# Substitutions in a nanobody against a MAG6450 family protein

Target, a MAG6450 family protein from Lactobacillaceae: MSHKSLKKLTDKDQAPTTGIVSKLTDKDHSSVKFKLSIEGTLDSSYGFKNLRTTDAKAFSQFLIKTVGRELTITQAEDLFLRTDGPHGPKNEEEFYGETRKMMHFDNGSRDFRIHGYYNDDSYFVICRIDPHHKFKY

Starting nanobody: QVQLQESGGGLVQAGGSLRLSCAASGSISSISQMGWYRQAPGKEREFVAAIISTGITLYADSVKGRFTISRDNAKNTVYLQMNSLKPEDTAVYYCAVRLSGRGSPDYWGQGTQVTVSS

The two are predicted to dock like this:
């Protein structure tokens, strides 16, 4: 169990302590920049090898509009997080040896989706690139 | 619940301007995104513009440079200034609002008709 949200009730950021940094996990997404990571092979039907040129361009647009604009996690979620119809807990799937709370972002277009979860360092770990909205929840 | 009141639609000649407004009311604690979508007859609803509480905006390519989205946080109201209107902008325009918090549903207005004559 590599990811756990320990304190999510406060959005206030605090200055790091000198020399020792242990306060960066999940404390205040309004001050943490949105960043991506790749921690394993993506879902085989939704990986990079499945992208056509226009799909890769759509992924590039997602990066330009998030990381390229230096958005915080909160800002990226406010713009691009899909508030899909699932009505209970967030979608849960097994990825990289653990049950993950999956989140779905668009790029401002109707069809493009990227799926993943936040790791313990608050990086959004990419698990699926779904440029045509074909994945079923 | 959240209520959305849209206004400002109508008939306008090509090259003209309209300003749409949408006021959100009801059980609103914090709004993360306000925006506009549109749907022309026989087409799927498409994204037009969005603005978040910090003022960051996003536009569809088809409207960049012609449309401007803004919001008045005190009034929980979003505006869409539409300039240089073209016949292809003819559609029902829907206000959409998302409250803060993961998993919050989008709230939609009933729509306002914009018709651009040539």
């Amino acid at each position: 169990m590599s990811h756990k949200s320990l304190k999510k009730l406060t959005d206030k950021d605090q200055a790091p302590t000198t020399g020792i940094v242990s306060k960066l996990t999940d404390k205040d997404h309004s001050s943490v920049k949105f960043k991506l990571s790749i921690e394993g092979t993506l879902d085989s039907s939704y990986g990079f090898k499945n992208l056509r040129t226009t799909d890769a361009k759509a992924f590039s647009q997602f990066l330009i509009k998030t990381v390229g604009r230096e958005l915080t996690i909160t800002q990226a979620e406010d713009l691009f997080l899909r508030t899909d119809g699932p009505h209970g807990p967030k979608n849960e799937e097994e990825f990289y040896g653990e049950t993950r709370k999956m989140m779905h972002f668009d790029n401002g277009s109707r069809d493009f989706r990227i799926h993943g979860y936040y790791n313990d360092d608050s990086y959004f770990v990419i698990c699926r690139i779904d440029p045509h909205h074909k994945f079923k929840y | 619940q959240v209520q959305l009141q849209e206004s400002g639609g109508g008939l306008v000649q090509a090259g003209g301007s309209l300003r749409l407004s949408c006021a959100a009311s009801g059980s609103i604690s914090s709004i993360s995104q306000m925006g506009w979508y549109r749907q022309a007859p026989g087409k799927e609803r498409e994204f037009v513009a969005a603005i978040i509480s910090t003022g960051i905006t996003l536009y569809a390519d088809s409207v960049k440079g012609r449309f401007t989205i803004s919001r008045d946080n005190a009034k929980n109201t979003v505006y869409l200034q539409m300039n240089s209107l073209k016949p292809e902008d003819t559609a029902v325009y829907y206000c959409a609002v998302r409250l803060s918090g993961r998993g919050s549903p989008d709230y939609w207005g009933q729509g306002t008709q914009v018709t651009v004559s040539s």

The modelled site centred on target residues Gln75 to Thr83, a helix and the following loop, with additional contacts at Lys65, Arg69 and Arg110. Every structure here was predicted, and every binding verdict was computed from those structures, not measured.

Each mutant was compared with the reference, meaning the best design up to that point. Substitutions always refer to the nanobody, numbered sequentially rather than by an antibody scheme.

## Tyrosine in place of Ile56, valine in place of Leu58, aspartate in place of Arg98

With these substitutions, predicted recognition of the target deteriorated sharply. In CDR2, Ile56 had rested against target Gln75, and Leu58 against target Lys65 and Phe80. In CDR3, Arg98 had hydrogen-bonded to the target's Leu81 backbone. The mutant had no reliable placement, and no single change could be blamed.

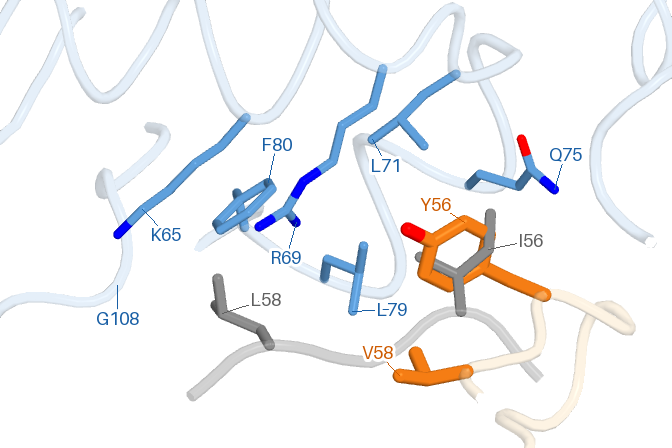
Tyrosine in place of Ile56 and valine in place of Leu58 near target Gln75, Lys65 and Phe80, with old side chains gray, new ones orange and target residues blue. These views use one predicted model apiece and draw its polar contacts as dashes; only those that persist from model to model count as bonds in the text.

## Tyrosine in place of Ser104

This substitution likely disfavored complex formation in the model. The backbone of CDR3 Ser104 had hydrogen-bonded to target Thr83, whereas tyrosine only grazed target Arg82. The bulky ring may have displaced the loop, and a new bond from the nanobody's Gly103 backbone to that arginine apparently did not compensate.

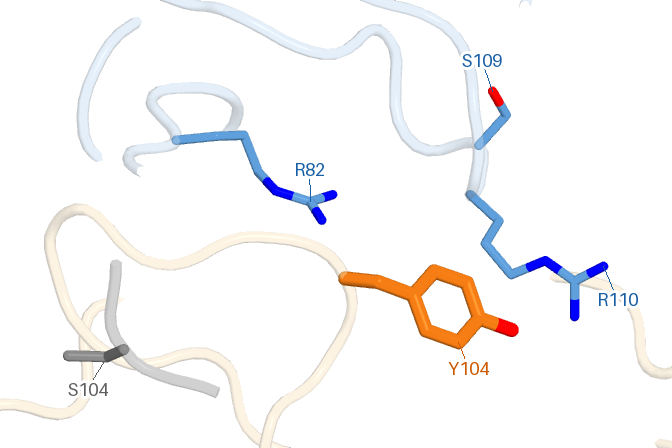
Tyrosine in place of Ser104 near target Arg82, Ser109 and Arg110, with the old binder laid onto the new pose.

## Serine in place of Arg102

Serine made predicted binding little different, and the reference stayed. Arg102, in CDR3, had only brushed target Leu81, so there was seemingly little to lose. Serine lightly touched target Leu81 and Asp84, while the nanobody's Gly103 backbone bonded to target Arg82.

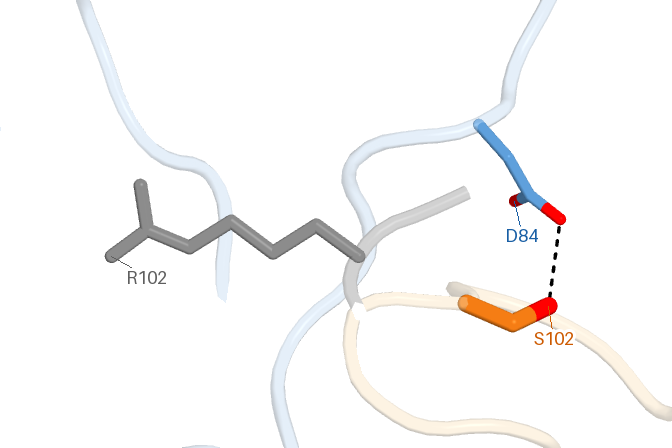
Serine in place of Arg102 near target Asp84, with the old binder laid onto the new pose.

## Glutamate in place of Thr57, isoleucine in place of Leu58, glycine in place of Arg102

This trio yielded a binder expected to grip far less firmly than the reference. CDR2 Thr57 had hydrogen-bonded through its backbone to target Arg69, beside Leu58's packing site. The mutant could not be docked convincingly, leaving the cause unresolved.

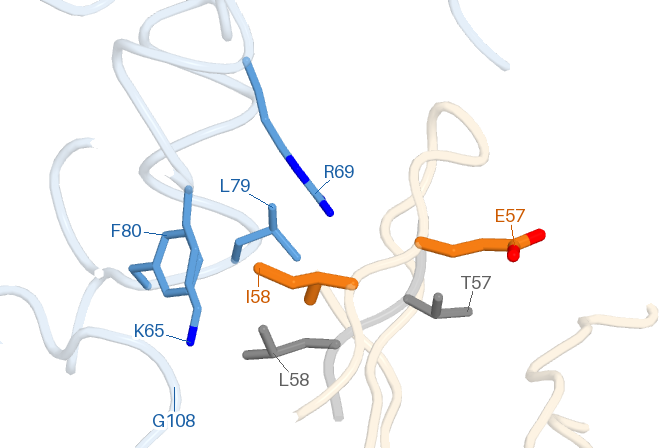
Glutamate in place of Thr57 and isoleucine in place of Leu58 near target Lys65, Arg69 and Phe80.

## Valine in place of Thr54, tryptophan in place of Leu58, alanine in place of Asp106

Predicted binding under these substitutions was severely impaired, and no dependable complex emerged. CDR2 Thr54 had only skimmed target Gln75, and CDR3 Asp106 had no steady partner. Tryptophan might have crowded target Lys65 and Phe80, but it was never tested alone.

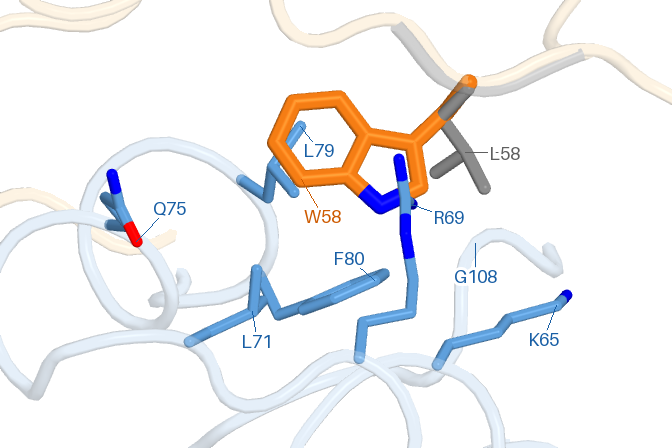
Tryptophan in place of Leu58 near target Lys65 and Phe80, with the mutant laid onto the earlier pose.

## Phenylalanine in place of Ile56, methionine in place of Arg102, glutamine in place of Pro105

These changes rendered the nanobody far less potent at binding in the prediction. Only Ile56 had made substantial contact, with target Gln75; CDR3 Pro105 could have mattered through loop shape. Without a trustworthy pose, the effects could not be separated.

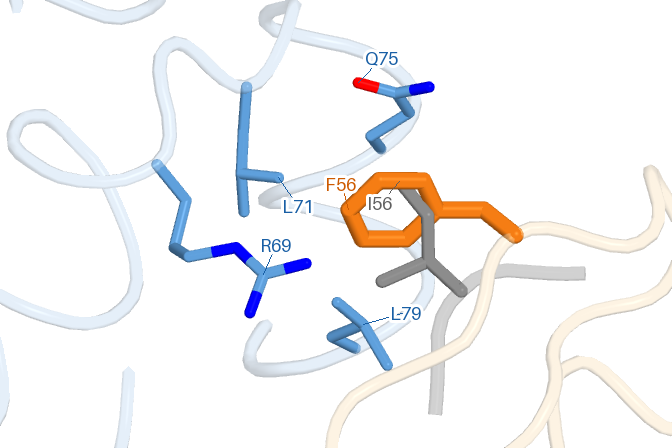
Phenylalanine in place of Ile56 near target Leu71, Gln75 and Leu79.

## Glycine in place of Ser32

With glycine here, predicted recognition improved, and this mutant became the reference. CDR1 Ser32 had packed against target Asp78, which glycine scarcely reached. Elsewhere, framework Phe47 now lay against target Gly108, and the nanobody's Arg102 against target Leu81. Losing the side chain, or gaining backbone freedom, may have let the nanobody settle differently.

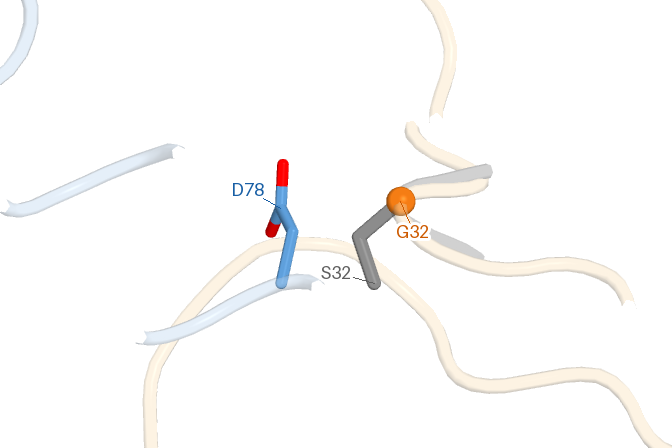
Glycine in place of Ser32 beside target Asp78.

## Arginine in place of Leu58

Arginine likely disfavored complex formation strongly, and the prediction gave no credible pose. Leucine had nestled against target Lys65 and Phe80. A positive charge beside that lysine, with target Arg69 nearby, plausibly caused repulsion.

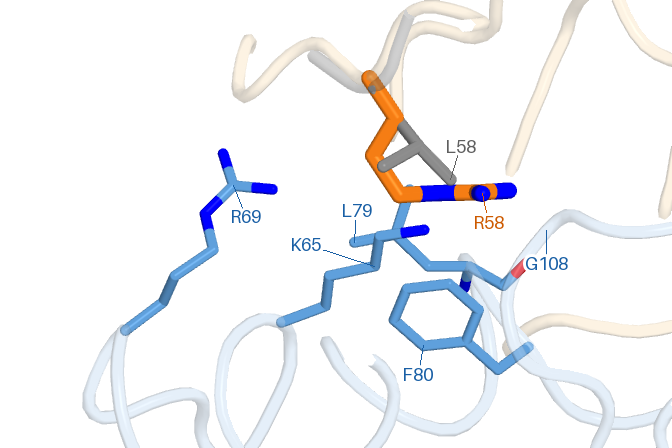
Arginine in place of Leu58 near target Lys65, Arg69 and Phe80, with the mutant laid onto the earlier pose.

## Proline in place of Gly32

Proline made predicted binding weaker. Like glycine, it hardly touched target Asp78, but CDR3 contacts changed. The nanobody's Arg102 lost the reference's hydrogen bond to target His29 and packing on target Met103, and its Asp106 lost a salt bridge to target Arg82. Its Gly103 gained a backbone bond with target Leu81. Proline's rigidity may have undone the seating that glycine allowed.

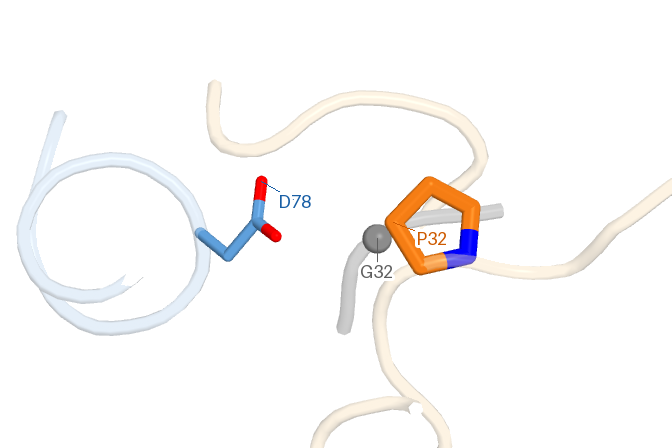
Proline in place of Gly32 beside target Asp78.

## Methionine in place of Arg98

Methionine yielded a binder predicted to grip much less firmly, with no well-defined placement. Arg98 had sat near the like charge of target Arg82, but also donated a hydrogen bond to the target's Leu81 backbone. Methionine's side chain could not supply that bond, which probably mattered more than relieving repulsion.

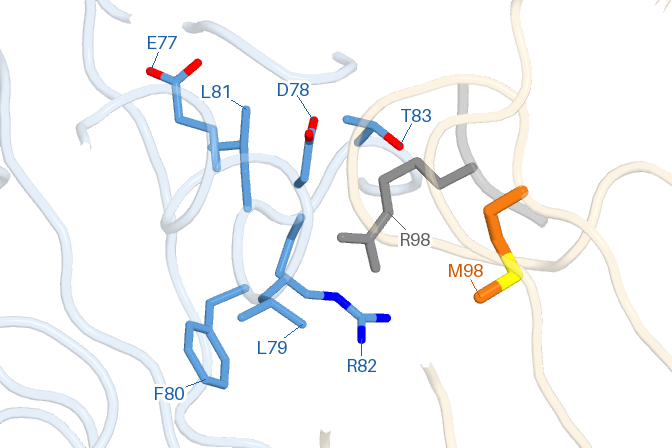
Methionine in place of Arg98 near target Leu81, Arg82 and Thr83.

## Valine in place of Arg102

Computed binding under this substitution was impaired. In this reference, Arg102 formed a salt bridge with target Glu77, hydrogen-bonded to target His29, and packed against target Leu81, Met103 and Tyr118. Short, uncharged valine contacted only target Pro89. Serine had presumably been tolerated earlier because the starting design lacked this network.

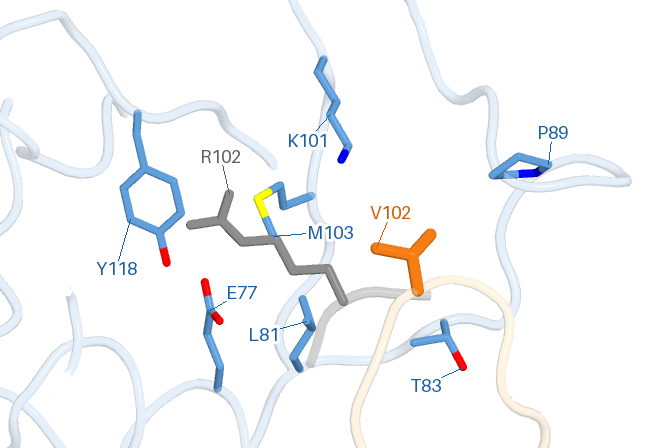
Valine in place of Arg102 near target Glu77, Leu81, Pro89 and Met103.

## Arginine in place of Gln33, glutamate in place of Ser53, aspartate in place of Leu58

Together these rendered the nanobody more potent at binding in the model, and all three were carried forward. Asp58 retained leucine's packing and added a salt bridge to target Lys65, consistent with arginine's poor showing there. In CDR1, Gln33 had bonded to the target's Asp78 and Leu79 backbones; Arg33 kept the Leu79 bond and packed against both. CDR2 Glu53, like serine, had no steady contact.

The gain came despite the nanobody's Arg102 losing its packing on target Leu81, and its Asp106 the bridge to target Arg82. No substitution could be credited individually.

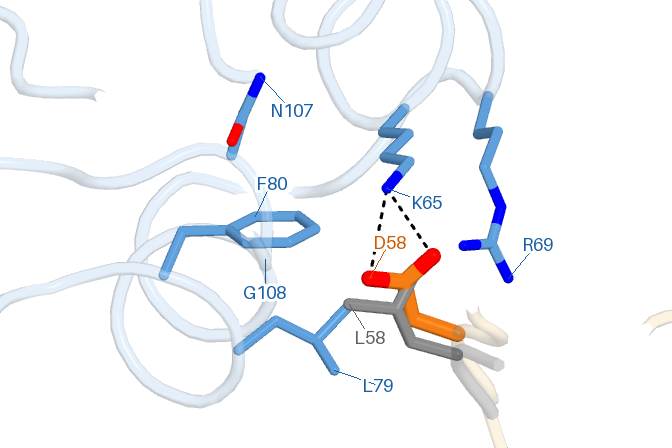
Aspartate in place of Leu58 near target Lys65, Arg69 and Phe80.

## Tryptophan in place of Gly103

With tryptophan in this CDR3 position, predicted recognition improved, giving a new reference. Glycine had merely grazed target Thr83, whereas the indole ring packed against target Leu81, Thr83, His87 and Met103. It probably covered a partly hydrophobic surface that glycine had left open.

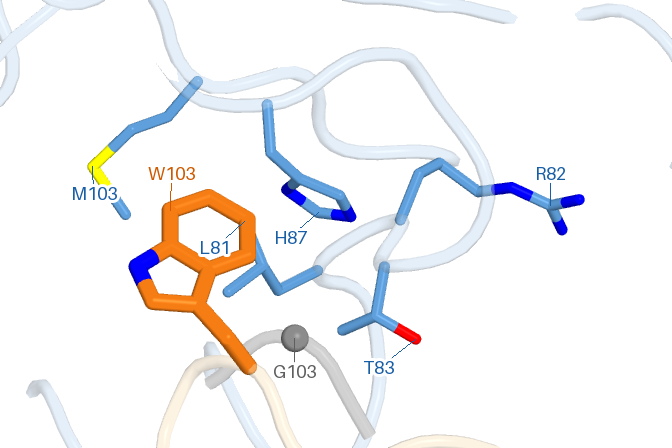
Tryptophan in place of Gly103 among target Leu81, Thr83, His87 and Met103.

## Glutamate in place of Ile56, proline in place of Arg98, lysine in place of Arg102

This combination likely disfavored complex formation heavily, and the modelled pose shifted. Glu56 hydrogen-bonded to target Gln75 but lost isoleucine's packing on target Leu71. Neither Pro98 nor Lys102 held a steady contact, so both arginines' interactions vanished. The nanobody's Arg33 also left target Asp78, and its Trp103 left target Met103. Any of the three changes could have contributed.

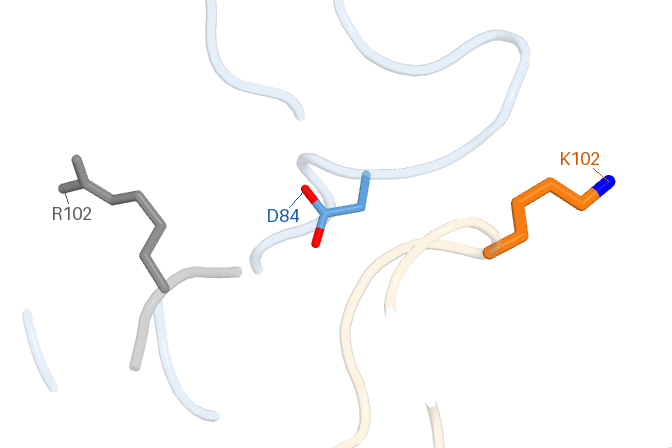
Lysine in place of Arg102 near target Asp84, with the old binder laid onto the new pose.

## Lysine in place of Arg33

Lysine made predicted binding weaker. It preserved the backbone bond and packing with target Leu79, but no longer lay against target Asp78. Since the charge was unchanged, arginine's broader, flat guanidinium group probably made the difference.

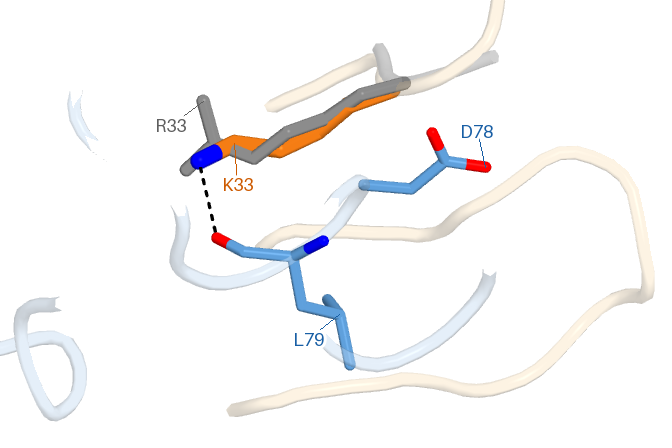
Lysine in place of Arg33 beside target Asp78 and Leu79.

## Tyrosine in place of Arg102

Tyrosine yielded a binder expected to grip far less firmly. Arginine had bonded to target His29 and Glu77 while packing on target Leu81 and Met103. The neutral ring only skimmed the first two, and the nanobody's Trp103 lost its packing on target Leu81. Bulk apparently could not replace arginine's charge and flexible reach.

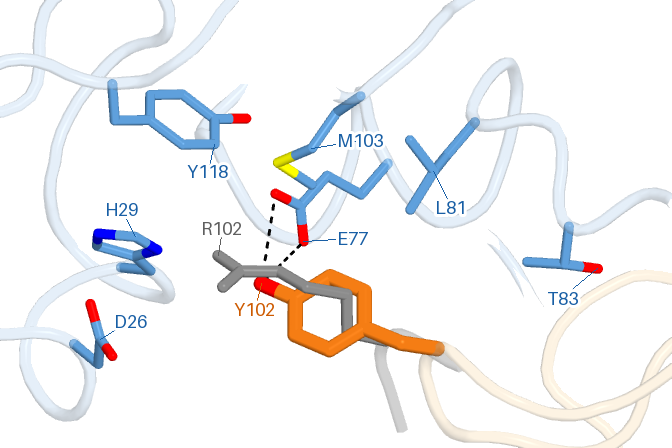
Tyrosine in place of Arg102 near target His29, Glu77, Leu81 and Met103.

## Serine in place of Gly32, valine in place of Ile56, glycine in place of Trp103

Predicted binding under these substitutions was impaired. Ser32 barely reached target Asp78, which the nanobody's Arg33 stopped packing against. Val56 only brushed target Leu71, Gln75 and nearby residues, and Gly103 gave up tryptophan's packing. Two changes reversed earlier gains, so valine's own effect remained unknown.

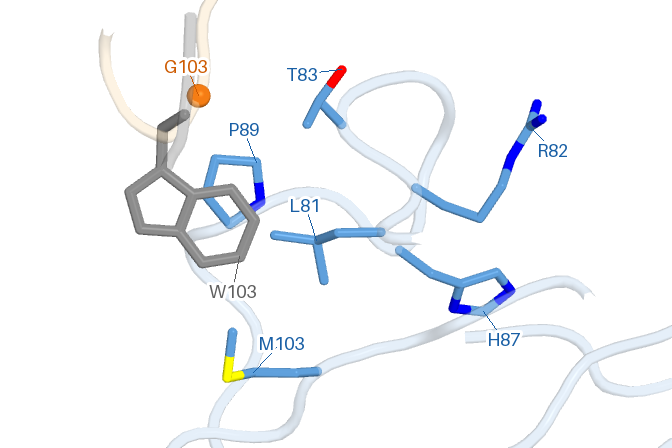
Glycine in place of Trp103 near target Leu81, Thr83, His87 and Met103.

## The best design and what the predictions favored

The best design carried Gly32, Arg33, Glu53, Asp58 and Trp103. It had a confidently modelled interface and was predicted to bind far better than the starting nanobody.

Final sequence: QVQLQESGGGLVQAGGSLRLSCAASGSISSIGRMGWYRQAPGKEREFVAAIIETGITDYADSVKGRFTISRDNAKNTVYLQMNSLKPEDTAVYYCAVRLSGRWSPDYWGQGTQVTVSS

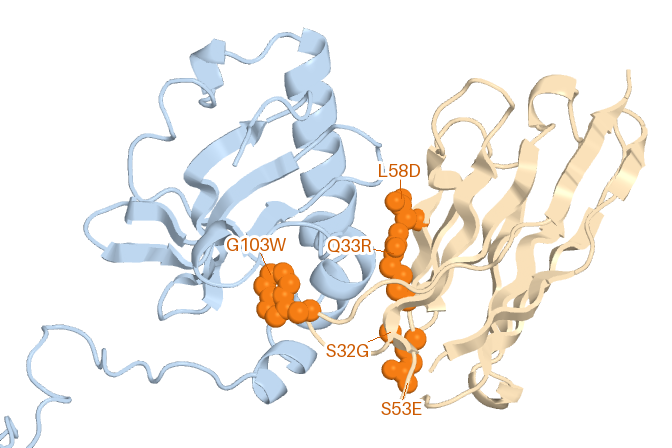
The final complex, with the target pale blue, the nanobody pale orange and side chains differing from the start as orange spheres.

The predictions favored three nanobody arginines: Arg33 against target Asp78 and Leu79, Arg98 bonding to the target's Leu81 backbone, and Arg102 engaging target Glu77 and His29. They also favored flexible glycine at nanobody position 32 and a large aromatic at 103, covering target Leu81, Thr83, His87 and Met103. Aspartate at 58 appeared to suit target Lys65, although it was tested only in combination.

Supporting contacts came from the nanobody's Ile52 and Ile56 around target Gln75, its Thr57 backbone at target Arg69, and its framework Glu44 and Phe47 at target Arg110 and Gly108. On the nanobody, the predictions argued against positive charge at 58, proline at 32, tyrosine at 104, and replacing those three arginines once their contacts had formed.